Substitutions in an antibody Fv modelled against a helix-turn-helix protein

The starting design is an antibody Fv that sits across a helix and the C-terminal tail of its target, a helix-turn-helix protein from Actinomycetes.

Target sequence: MAAAKPVLRWYDAFRVALDIVFEQNAISLEAVAERLAMSPRTLQRRLAEHETNWRTEVERVRQERALALLSDPELPMRSIARRLGYSDERALRRAVRRWHGAPPFAVRDGLVAG

Starting design: VH: QVQLQESGPGLVKPSETLSLTCTVSGGSISSLRYFWGWIRQPPGKGLEWIGSINALGITHYNPSLKSRVTISVDTSKNQFSLKMNSMTAADTAVYYCARLDIQGLGGGLPFPILVFAYWGQGTLVTVSS VL: QSALTQPPSVSGAPGQRVAISCTGSSANSGGLYYVHWYQQLPRTAPKLLIYGDSFRPSGVPDRFSGSQSGTSASLVITGLQPEDEADYFCQSRPYGSRSMVFGTGTKVTVL

The two are predicted to dock like this:
């Protein structure tokens, strides 16, 4: 099998490491860099080589995880904000309005009801 | 293109537990964009949603079935499963697994909604008396 | 919750127009969230046909169209073709419910 793609798929490894720090609620460039056995500066350079950056990647994961967490009708908005690394519920509300044009409770209604 | 395939026993005795697995290929069950659902159809009758699960383990169940249903996900095998306790003849049906897509992202609808976008072929489960 | 009500069958000759209604009952508070439609060809799995009342997924012919008026929805097939002979199910959420509810189903017969 020509299985060279796992070695050349650095971005997939980065995504796994980023997901882990979100699960641990320890979201930082330094934590991801440590998991990838590199300096934070090297991590930023690698992201730039893939035409992205730390802020963009964190925002992407926040958006995906927010939708998944909002689908839990019993999870308070403040808990979701905390798990996503926001300082408070207002920051979550602003982000969700930016992504979807609607407040978090309205997005939740669509997801839990289908 | 994602594909879903149901597997499990086609025959279950009354009062026993049904256990079905859906294997996903052409896509990843660990993606946070989707839910994965179970739907059933008694022969010659309509469709009934059983429940759904996402990659974080968050479940939604049909209230009429919730007391007997458990849905789980196994991301390492790219599979999700259905267990339904206390089977009776009324539970004889074709059981489908499906991927639920979130539509309306990017402003096409006022709110995101879930739709049953891709379905497995279905598997007949008969509860013999 | 109760299934959404659809006529059991409709029929038309090739090239004709057929319409399928989908209604919530007054017992279910009457209102419907977004309505989706699924086509089920004989002995096959359902296939998404219309979502969000009126949107067609890629690959669905434009002779299929949907609409919704709050408590009732309609699927219209124009230019009816033999391959359209199938069962059609609506699906929605009644207001006040967190359950995904399918309609009773409509058999379309092409004469």
């Amino acid at each position: 099998m020509a299985a060279a793609k796992p070695v050349l798929r650095w971005y997939d490894a980065f995504r796994v490491a980023l997901d882990i720090v979100f699960e641990q609620n320890a979201i930082s460039l330094e934590a991801v860099a440590e998991r990838l056995a590199m300096s934070p500066r090297t991590l930023q350079r690698r992201l730039a080589e893939h035409e992205t950056n730390w802020r963009t990647e964190v925002e992407r994961v926040r958006q995906e995880r927010a939708l998944a967490l909002l689908s839990d009708p019993e999870l308070p908005m403040r808990s979701i904000a905390r798990r996503l690394g926001y300082s408070d519920e207002r920051a979550l509300r602003r982000a969700v309005r930016r992504w979807h044009g609607a407040p978090p409770f309205a997005v939740r209604d669509g997801l839990v009801a289908g | 293109q994602v594909q879903l395939q149901e597997s499990g026993p086609g025959l279950v005795k009354p009062s026993e537990t049904l256990s079905l697995t859906c294997t996903v290929s052409g896509g990843s069950i660990s993606s946070l964009r989707y839910f994965w659902g179970w739907i059933r159809q008694p022969p010659g009758k309509g469709l009934e949603w059983i429940g759904s699960i996402n990659a974080l383990g968050i479940t939604h169940y049909n209230p009429s079935l919730k007391s007997r249903v458990t849905i789980s996900v196994d991301t390492s095998k790219n599979q999700f499963s259905l267990k339904m306790n206390s089977m009776t003849a009324a539970d004889t049906a074709v059981y489908y697994c499906a991927r639920l897509d979130i539509q309306g992202l990017g402003g096409g609808l006022p709110f995101p909604i879930l739709v049953f976008a891709y379905w497995g072929q279905g598997t007949l489960v008969t509860v013999s008396s | 919750q109760s299934a959404l009500t659809q006529p059991p069958s409709v029929s038309g000759a090739p090239g004709q127009r057929v319409a399928i209604s989908c209604t919530g009952s007054s017992a279910n508070s009457g209102g419907l969230y977004y309505v989706h439609w699924y086509q089920q060809l004989p002995r096959t799995a359902p296939k998404l046909l219309i979502y969000g009342d009126s949107f067609r997924p890629s690959g669905v012919p434009d002779r299929f169209s949907g609409s919704q008026s709050g408590t009732s929805a309609s699927l219209v097939i124009t230019g009816l073709q033999p391959e359209d002979e199938a069962d059609y199910f609506c699906q929605s959420r009644p207001y006040g419910s967190r359950s995904m509810v399918f309609g009773t189903g409509t058999k379309v017969t092409v004469l």

All structures and outcomes here are computed, not measured. Binder residues carry H: (heavy chain) or L: (light chain), and target residues have no prefix. Numbering is sequential along each chain.

CDR-H1 and CDR-H2 cover the target from Glu64 to Asp72, with H:Asn54 and H:His60 hydrogen bonding to Ser71. CDR-H3 lies against Leu67, Ala106, Val107 and Leu111, while the light chain mainly meets the tail, from Gly110 to Gly114. Each variant is compared with the reference, the best design so far, which stays in place unless a replacement is stated.

(1) H:L32P/H:L56N/H:I113A replaces a leucine against Glu64, Arg65 and Ala68, another against Ala68 and Leu69, and an isoleucine that grazes the tail. The predicted hold on the target is much looser. No reliable pose emerges. Lost nonpolar cover around Ala68 is a plausible cause, and proline may also distort CDR-H1.

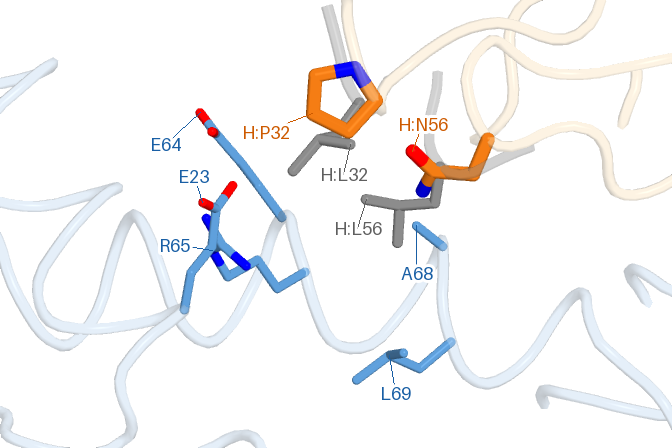
H:L32P and H:L56N near target Glu64, Arg65, Ala68 and Leu69, with old side chains gray, new ones orange and target residues blue. Dashes in these pictures mark polar contacts in a single prediction; the text goes by what most predictions agree on, which may be fewer bonds.

(2) H:P112W/L:R93N changes the proline resting on Val107 and the arginine resting on Ala113. Together, these appear to strongly disfavor predicted binding. The Fv cannot be placed with confidence, perhaps because tryptophan is too bulky here or lacks proline's restraint on the loop.

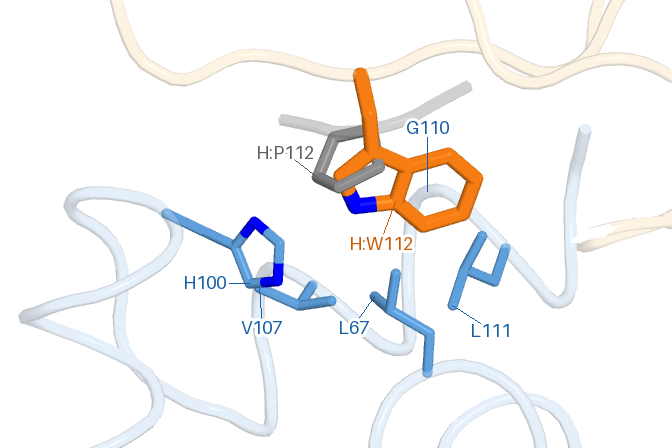
H:P112W, laid onto the earlier design's pose, near target Leu67, Val107 and Leu111.

(3) L:S97W enlarges a serine that only brushes Ala113. Modelled binding deteriorates. Tryptophan finds no stable partner, and although L:Tyr33 gains Asp109, L:Arg93 loses Ala113 and L:Arg98 loses Val112. The large ring probably unsettles how CDR-L3 meets the tail.

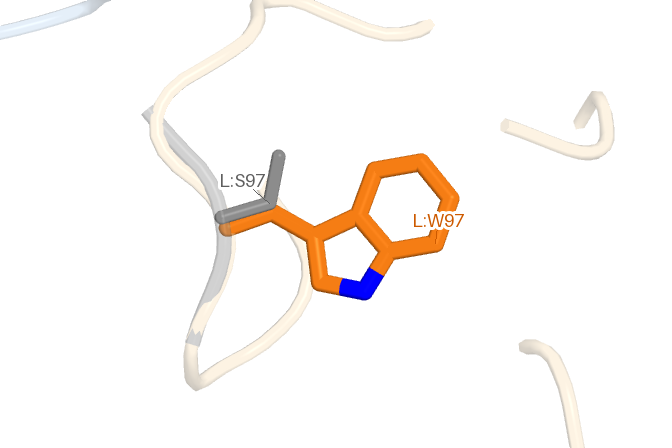
L:S97W, with no target residue close enough to be drawn.

(4) H:L105Y/H:P112S alters the CDR-H3 residues touching Leu67 and Val107. Predicted affinity falls sharply. No dependable pose remains to interpret, though both substitutions bring hydroxyl groups to a surface that may prefer hydrocarbon.

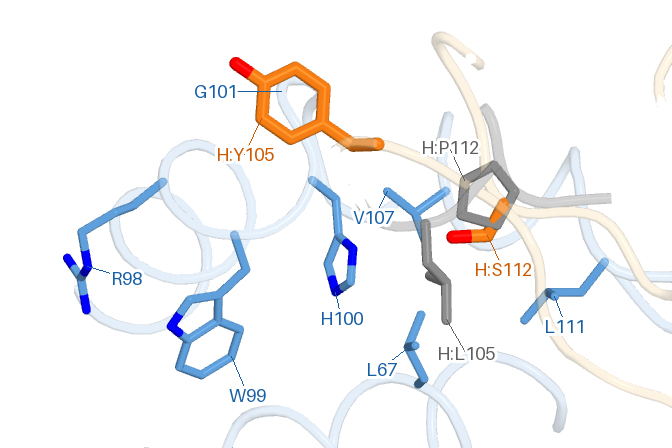
H:L105Y and H:P112S near target Leu67, His100, Val107 and Leu111.

(5) H:P112R/L:R93Y puts a charge at the contact with Val107 and an aromatic ring at the contact with Ala113. The computed outcome for engagement is a large loss. The binding mode is uncertain. Every replacement of H:Pro112 gives this result, suggesting that its compact ring matters, but none is made alone.

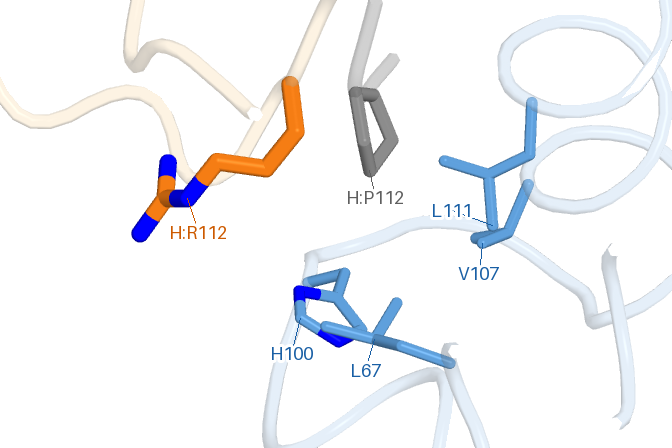
H:P112R, laid onto the earlier design's pose, near target Leu67, Val107 and Leu111.

(6) H:R33N/H:L56R changes an arginine that skims Glu64 and the leucine on Ala68 and Leu69. The prediction is that binding deteriorates greatly. The model settles on no trustworthy arrangement. Arginine may be a poor match for those two nonpolar residues, especially with the positive Arg65 nearby.

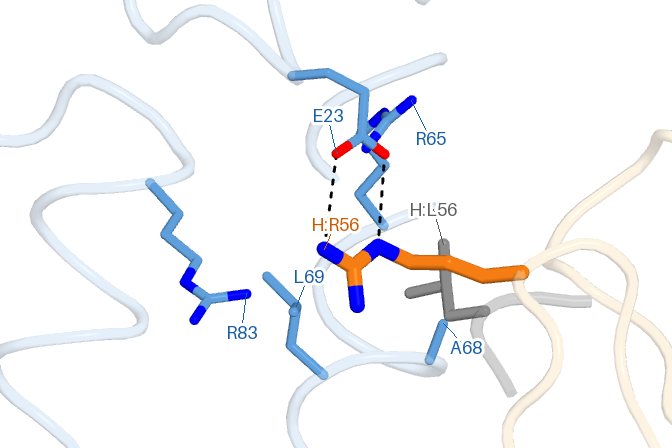
H:L56R near target Arg65, Ala68, Leu69 and Arg83.

(7) H:F111Q replaces the phenylalanine lying against Ala106. The predicted hold is tighter, and this variant becomes the reference. Glutamine keeps the packing and adds a hydrogen bond to the Ala106 backbone. The gain belongs to this single substitution and probably reflects that bond, which a phenyl ring cannot supply.

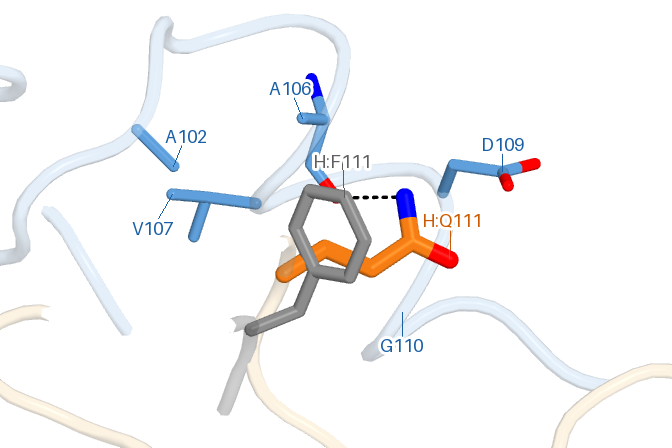
H:F111Q near target Ala106, Val107 and Asp109.

(8) H:L56F/H:Q111N/H:I113F enlarges the leucine on Ala68 and Leu69, shortens the glutamine bonded to Ala106, and replaces an isoleucine grazing Gly110. The combination appears to disfavor modelled binding. H:Phe56 adds contact with Arg65 and H:Phe113 stays marginal, while H:Asn111 loses the hydrogen bond and most of its contact with Ala106. Being one methylene shorter, its amide probably cannot reach.

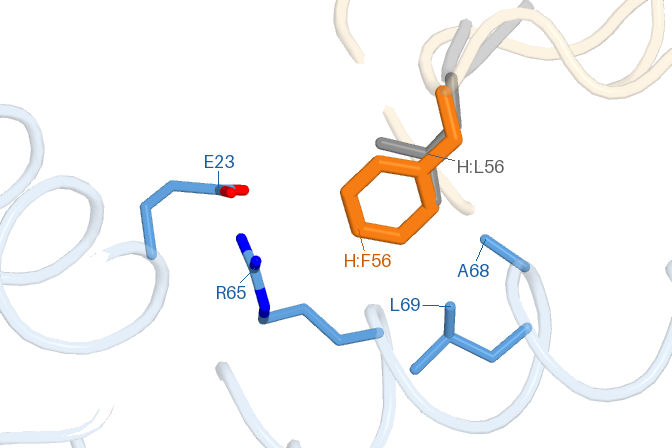
H:L56F near target Arg65, Ala68 and Leu69.

(9) L:Y33G/L:R93M removes the ring on Gly110 and an arginine that now forms a salt bridge with Asp109 and hydrogen bonds to the Asp109 and Val112 backbones. Predicted binding deteriorates. Methionine lies against Val112 and Ala113 without those polar links, and glycine makes no lasting contact, although H:Gln111 picks up Gly110. Either substitution could be responsible.

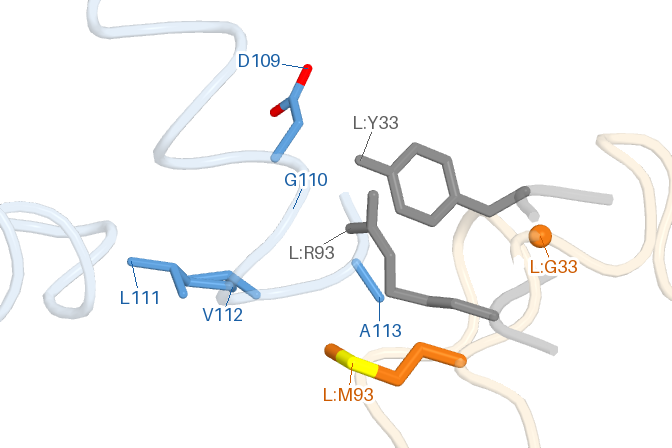
L:Y33G and L:R93M near target Asp109, Gly110, Val112 and Ala113.

(10) L:D53N/L:R93K changes an aspartate with no stable target contact and the same arginine bonded to Asp109 and Val112. Predicted affinity climbs, and both substitutions enter the reference. Lysine hydrogen bonds to the backbones of Asp109, Gly110 and Val112, without the salt bridge. Its ammonium group may suit the carbonyls exposed at the helix end. L:Asn53 remains out of contact, but an indirect contribution is possible.

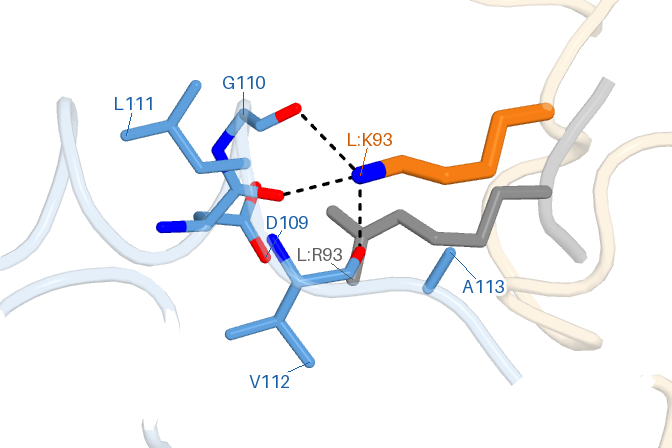
L:R93K near target Asp109, Gly110 and Val112.

(11) H:I58K/L:R98S replaces the isoleucine against Asp72 and an arginine now hydrogen bonded to the Gly114 backbone. The outcome for modelled engagement is a large loss. Lysine gains a salt bridge with Asp72, but serine gives up the bonds to Gly114. H:Asn54 also loses its bond to Ala68, H:Leu56 leaves Leu69, and H:Trp49 leaves Ala113. The new charge pair apparently cannot offset disruption on both sides of the site.

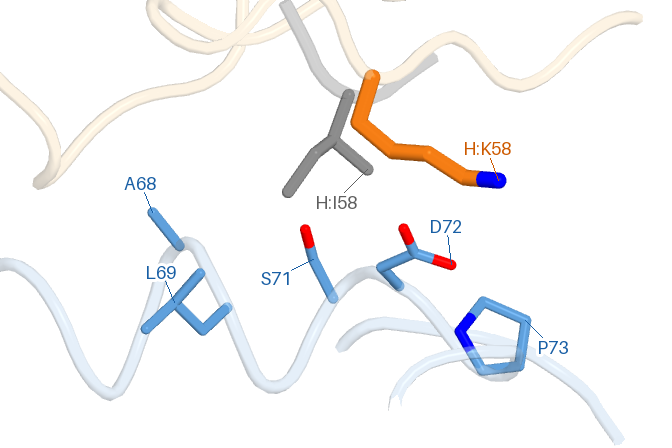
H:I58K near target Leu69, Ser71 and Asp72.

(12) H:I58M/H:G106Y/H:Q111H alters the isoleucine on Asp72, a glycine skimming Trp99 and His100, and the glutamine that now touches Ala106 and bonds to Asp109. In the model, binding deteriorates greatly. Methionine adds Leu69, tyrosine only brushes Trp99, and histidine keeps Ala106 but not the hydrogen bond. That loss may contribute, as may lost heavy-chain packing on Val112 and Gly114.

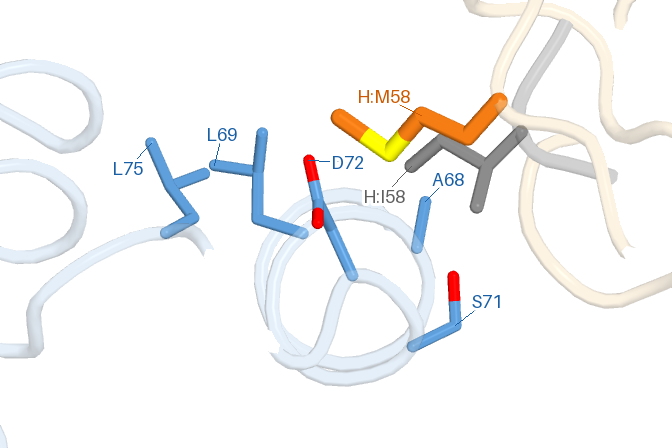
H:I58M near target Leu69, Ser71 and Asp72.

(13) H:L56M/H:L114Y replaces the leucine on Ala68 and Leu69 and the leucine on Leu111. The predicted hold is much looser. With no credible pose, contacts cannot explain the result, though tyrosine may crowd the space beside Leu111.

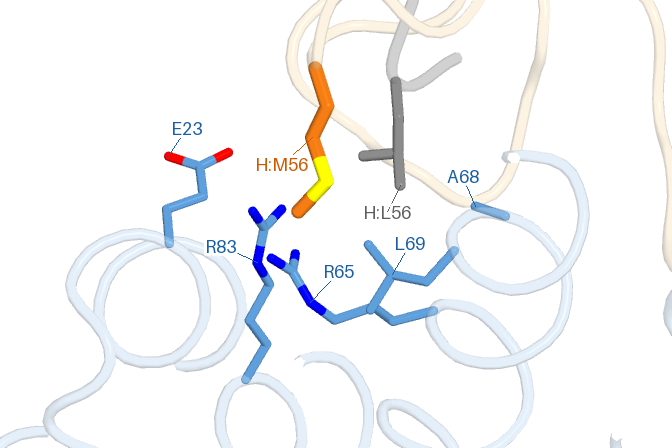
H:L56M near target Arg65, Ala68 and Leu69.

(14) H:I113V/H:L114V/L:M100R trims an isoleucine now out of contact and the leucine on Leu111, and replaces a methionine now against Ala113. The set appears to favor predicted binding and becomes the reference. H:Val113 stays clear of the target and H:Val114 retains Leu111. Arginine keeps Ala113 and adds a hydrogen bond to the Leu111 backbone, a plausible source of the gain, although the valines may share in it.

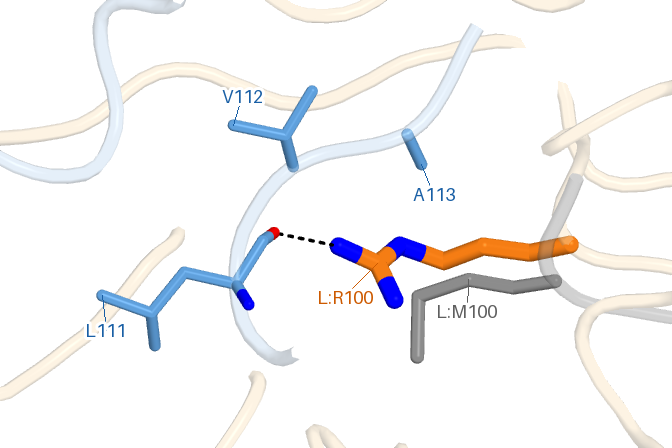
L:M100R near target Leu111, Val112 and Ala113.

(15) H:Y61H/H:G106S/L:R100G changes a tyrosine grazing Ala113 and Gly114, the glycine near Trp99 and His100, and the arginine bonded to Leu111. Computed binding deteriorates markedly. Neither new heavy-chain residue holds a contact, the Leu111 bond disappears, and H:His60, H:Pro63 and H:Pro112 lose packing along the tail. A new salt bridge from L:Lys93 to Asp109 seems insufficient to compensate.

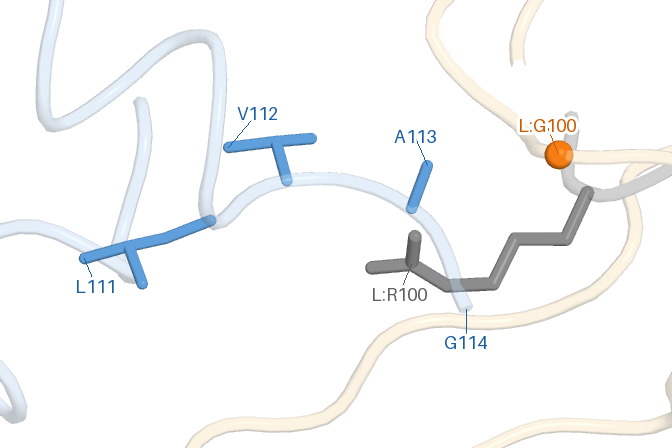
L:R100G near target Leu111, Ala113 and Gly114.

(16) H:F35Q/H:G106L replaces the ring against Ser71 and the glycine beside Trp99 and His100. Predicted affinity slips. Glutamine scarcely reaches Ser71 and Leu111, and leucine finds no steady partner. CDR-L3 gains contacts, but H:Leu105 loses Leu67, H:Pro63 loses Gly114, and H:Gln111 loses a backbone bond to Ala106. Removing the ring or the flexible glycine may shift the heavy chain's seating.

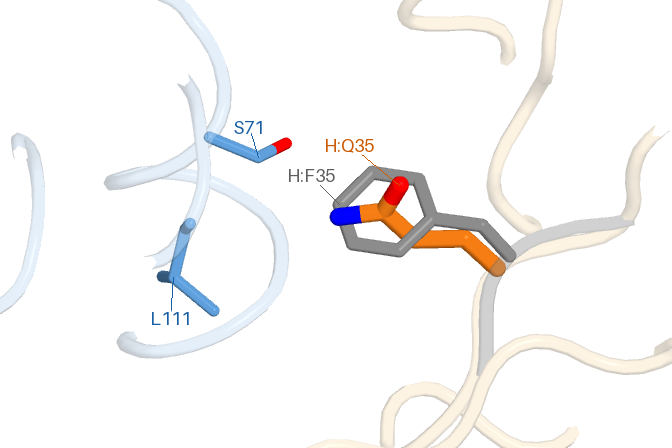
H:F35Q near target Ser71 and Leu111.

(17) L:Y33I/L:R100S changes the tyrosine on Gly110 and the arginine that engages Leu111 and Ala113. The expected outcome for engagement is a loss. Isoleucine makes no stable contact, and serine forms a main-chain hydrogen bond with Ala113 in place of the arginine's contacts. Salt bridges appear from L:Lys93 to Asp109 and from L:Arg98 to Glu74, but apparently do not make up for the grip lost at Gly110 and Leu111.

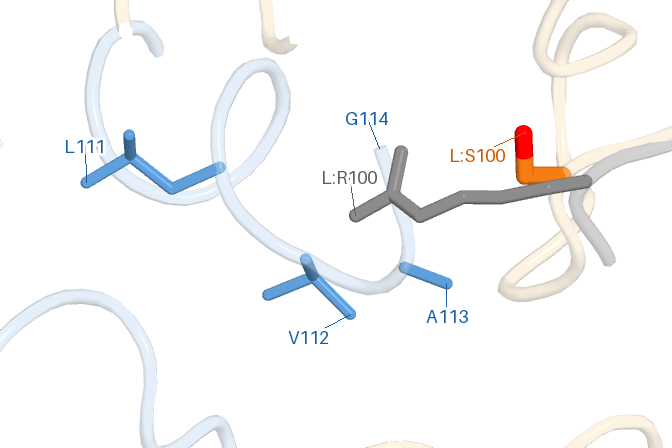
L:R100S near target Leu111, Ala113 and Gly114.

The best design overall is variant 14, which carries H:F111Q/H:I113V/H:L114V/L:D53N/L:R93K/L:M100R. It is predicted to bind far better than the starting design, and its interface is modelled with confidence.

Final design: VH: QVQLQESGPGLVKPSETLSLTCTVSGGSISSLRYFWGWIRQPPGKGLEWIGSINALGITHYNPSLKSRVTISVDTSKNQFSLKMNSMTAADTAVYYCARLDIQGLGGGLPQPVVVFAYWGQGTLVTVSS VL: QSALTQPPSVSGAPGQRVAISCTGSSANSGGLYYVHWYQQLPRTAPKLLIYGNSFRPSGVPDRFSGSQSGTSASLVITGLQPEDEADYFCQSKPYGSRSRVFGTGTKVTVL

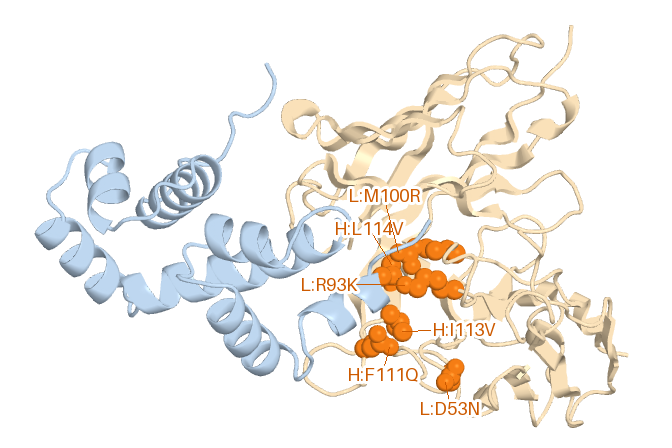
The whole final complex, with the target pale blue, the binder pale orange and side chains that differ from the start as orange spheres.

The predictions favor long hydrogen-bond donors that reach the target's backbone from Ala106 into the tail: H:Gln111 for Ala106, L:Lys93 for Asp109 and Val112, and L:Arg100 for Leu111. Of these, only the glutamine's benefit is isolated. L:Tyr33 on Gly110 and L:Arg98 at Gly114 extend this side of the interface.

They also favor keeping moderately sized nonpolar side chains: H:Leu32 and H:Leu56 around Ala68, H:Ile58 against Asp72, and H:Ile102, H:Leu105, H:Pro112 and H:Val114 over Leu67, Val107 and Leu111. At Ser71, H:Phe35 supplies an aromatic ring, while H:Asn54 and H:His60, neither of them varied, supply hydrogen bonds.

The predictions disfavor tryptophan in place of L:Ser97 and, on the evidence of combined substitutions only, replacing H:Leu56, H:Gly106, H:Pro112 or L:Tyr33, or shortening H:Gln111 or L:Arg100. Variants that gain a salt bridge while giving up backbone hydrogen bonds and packing are consistently predicted to bind less well.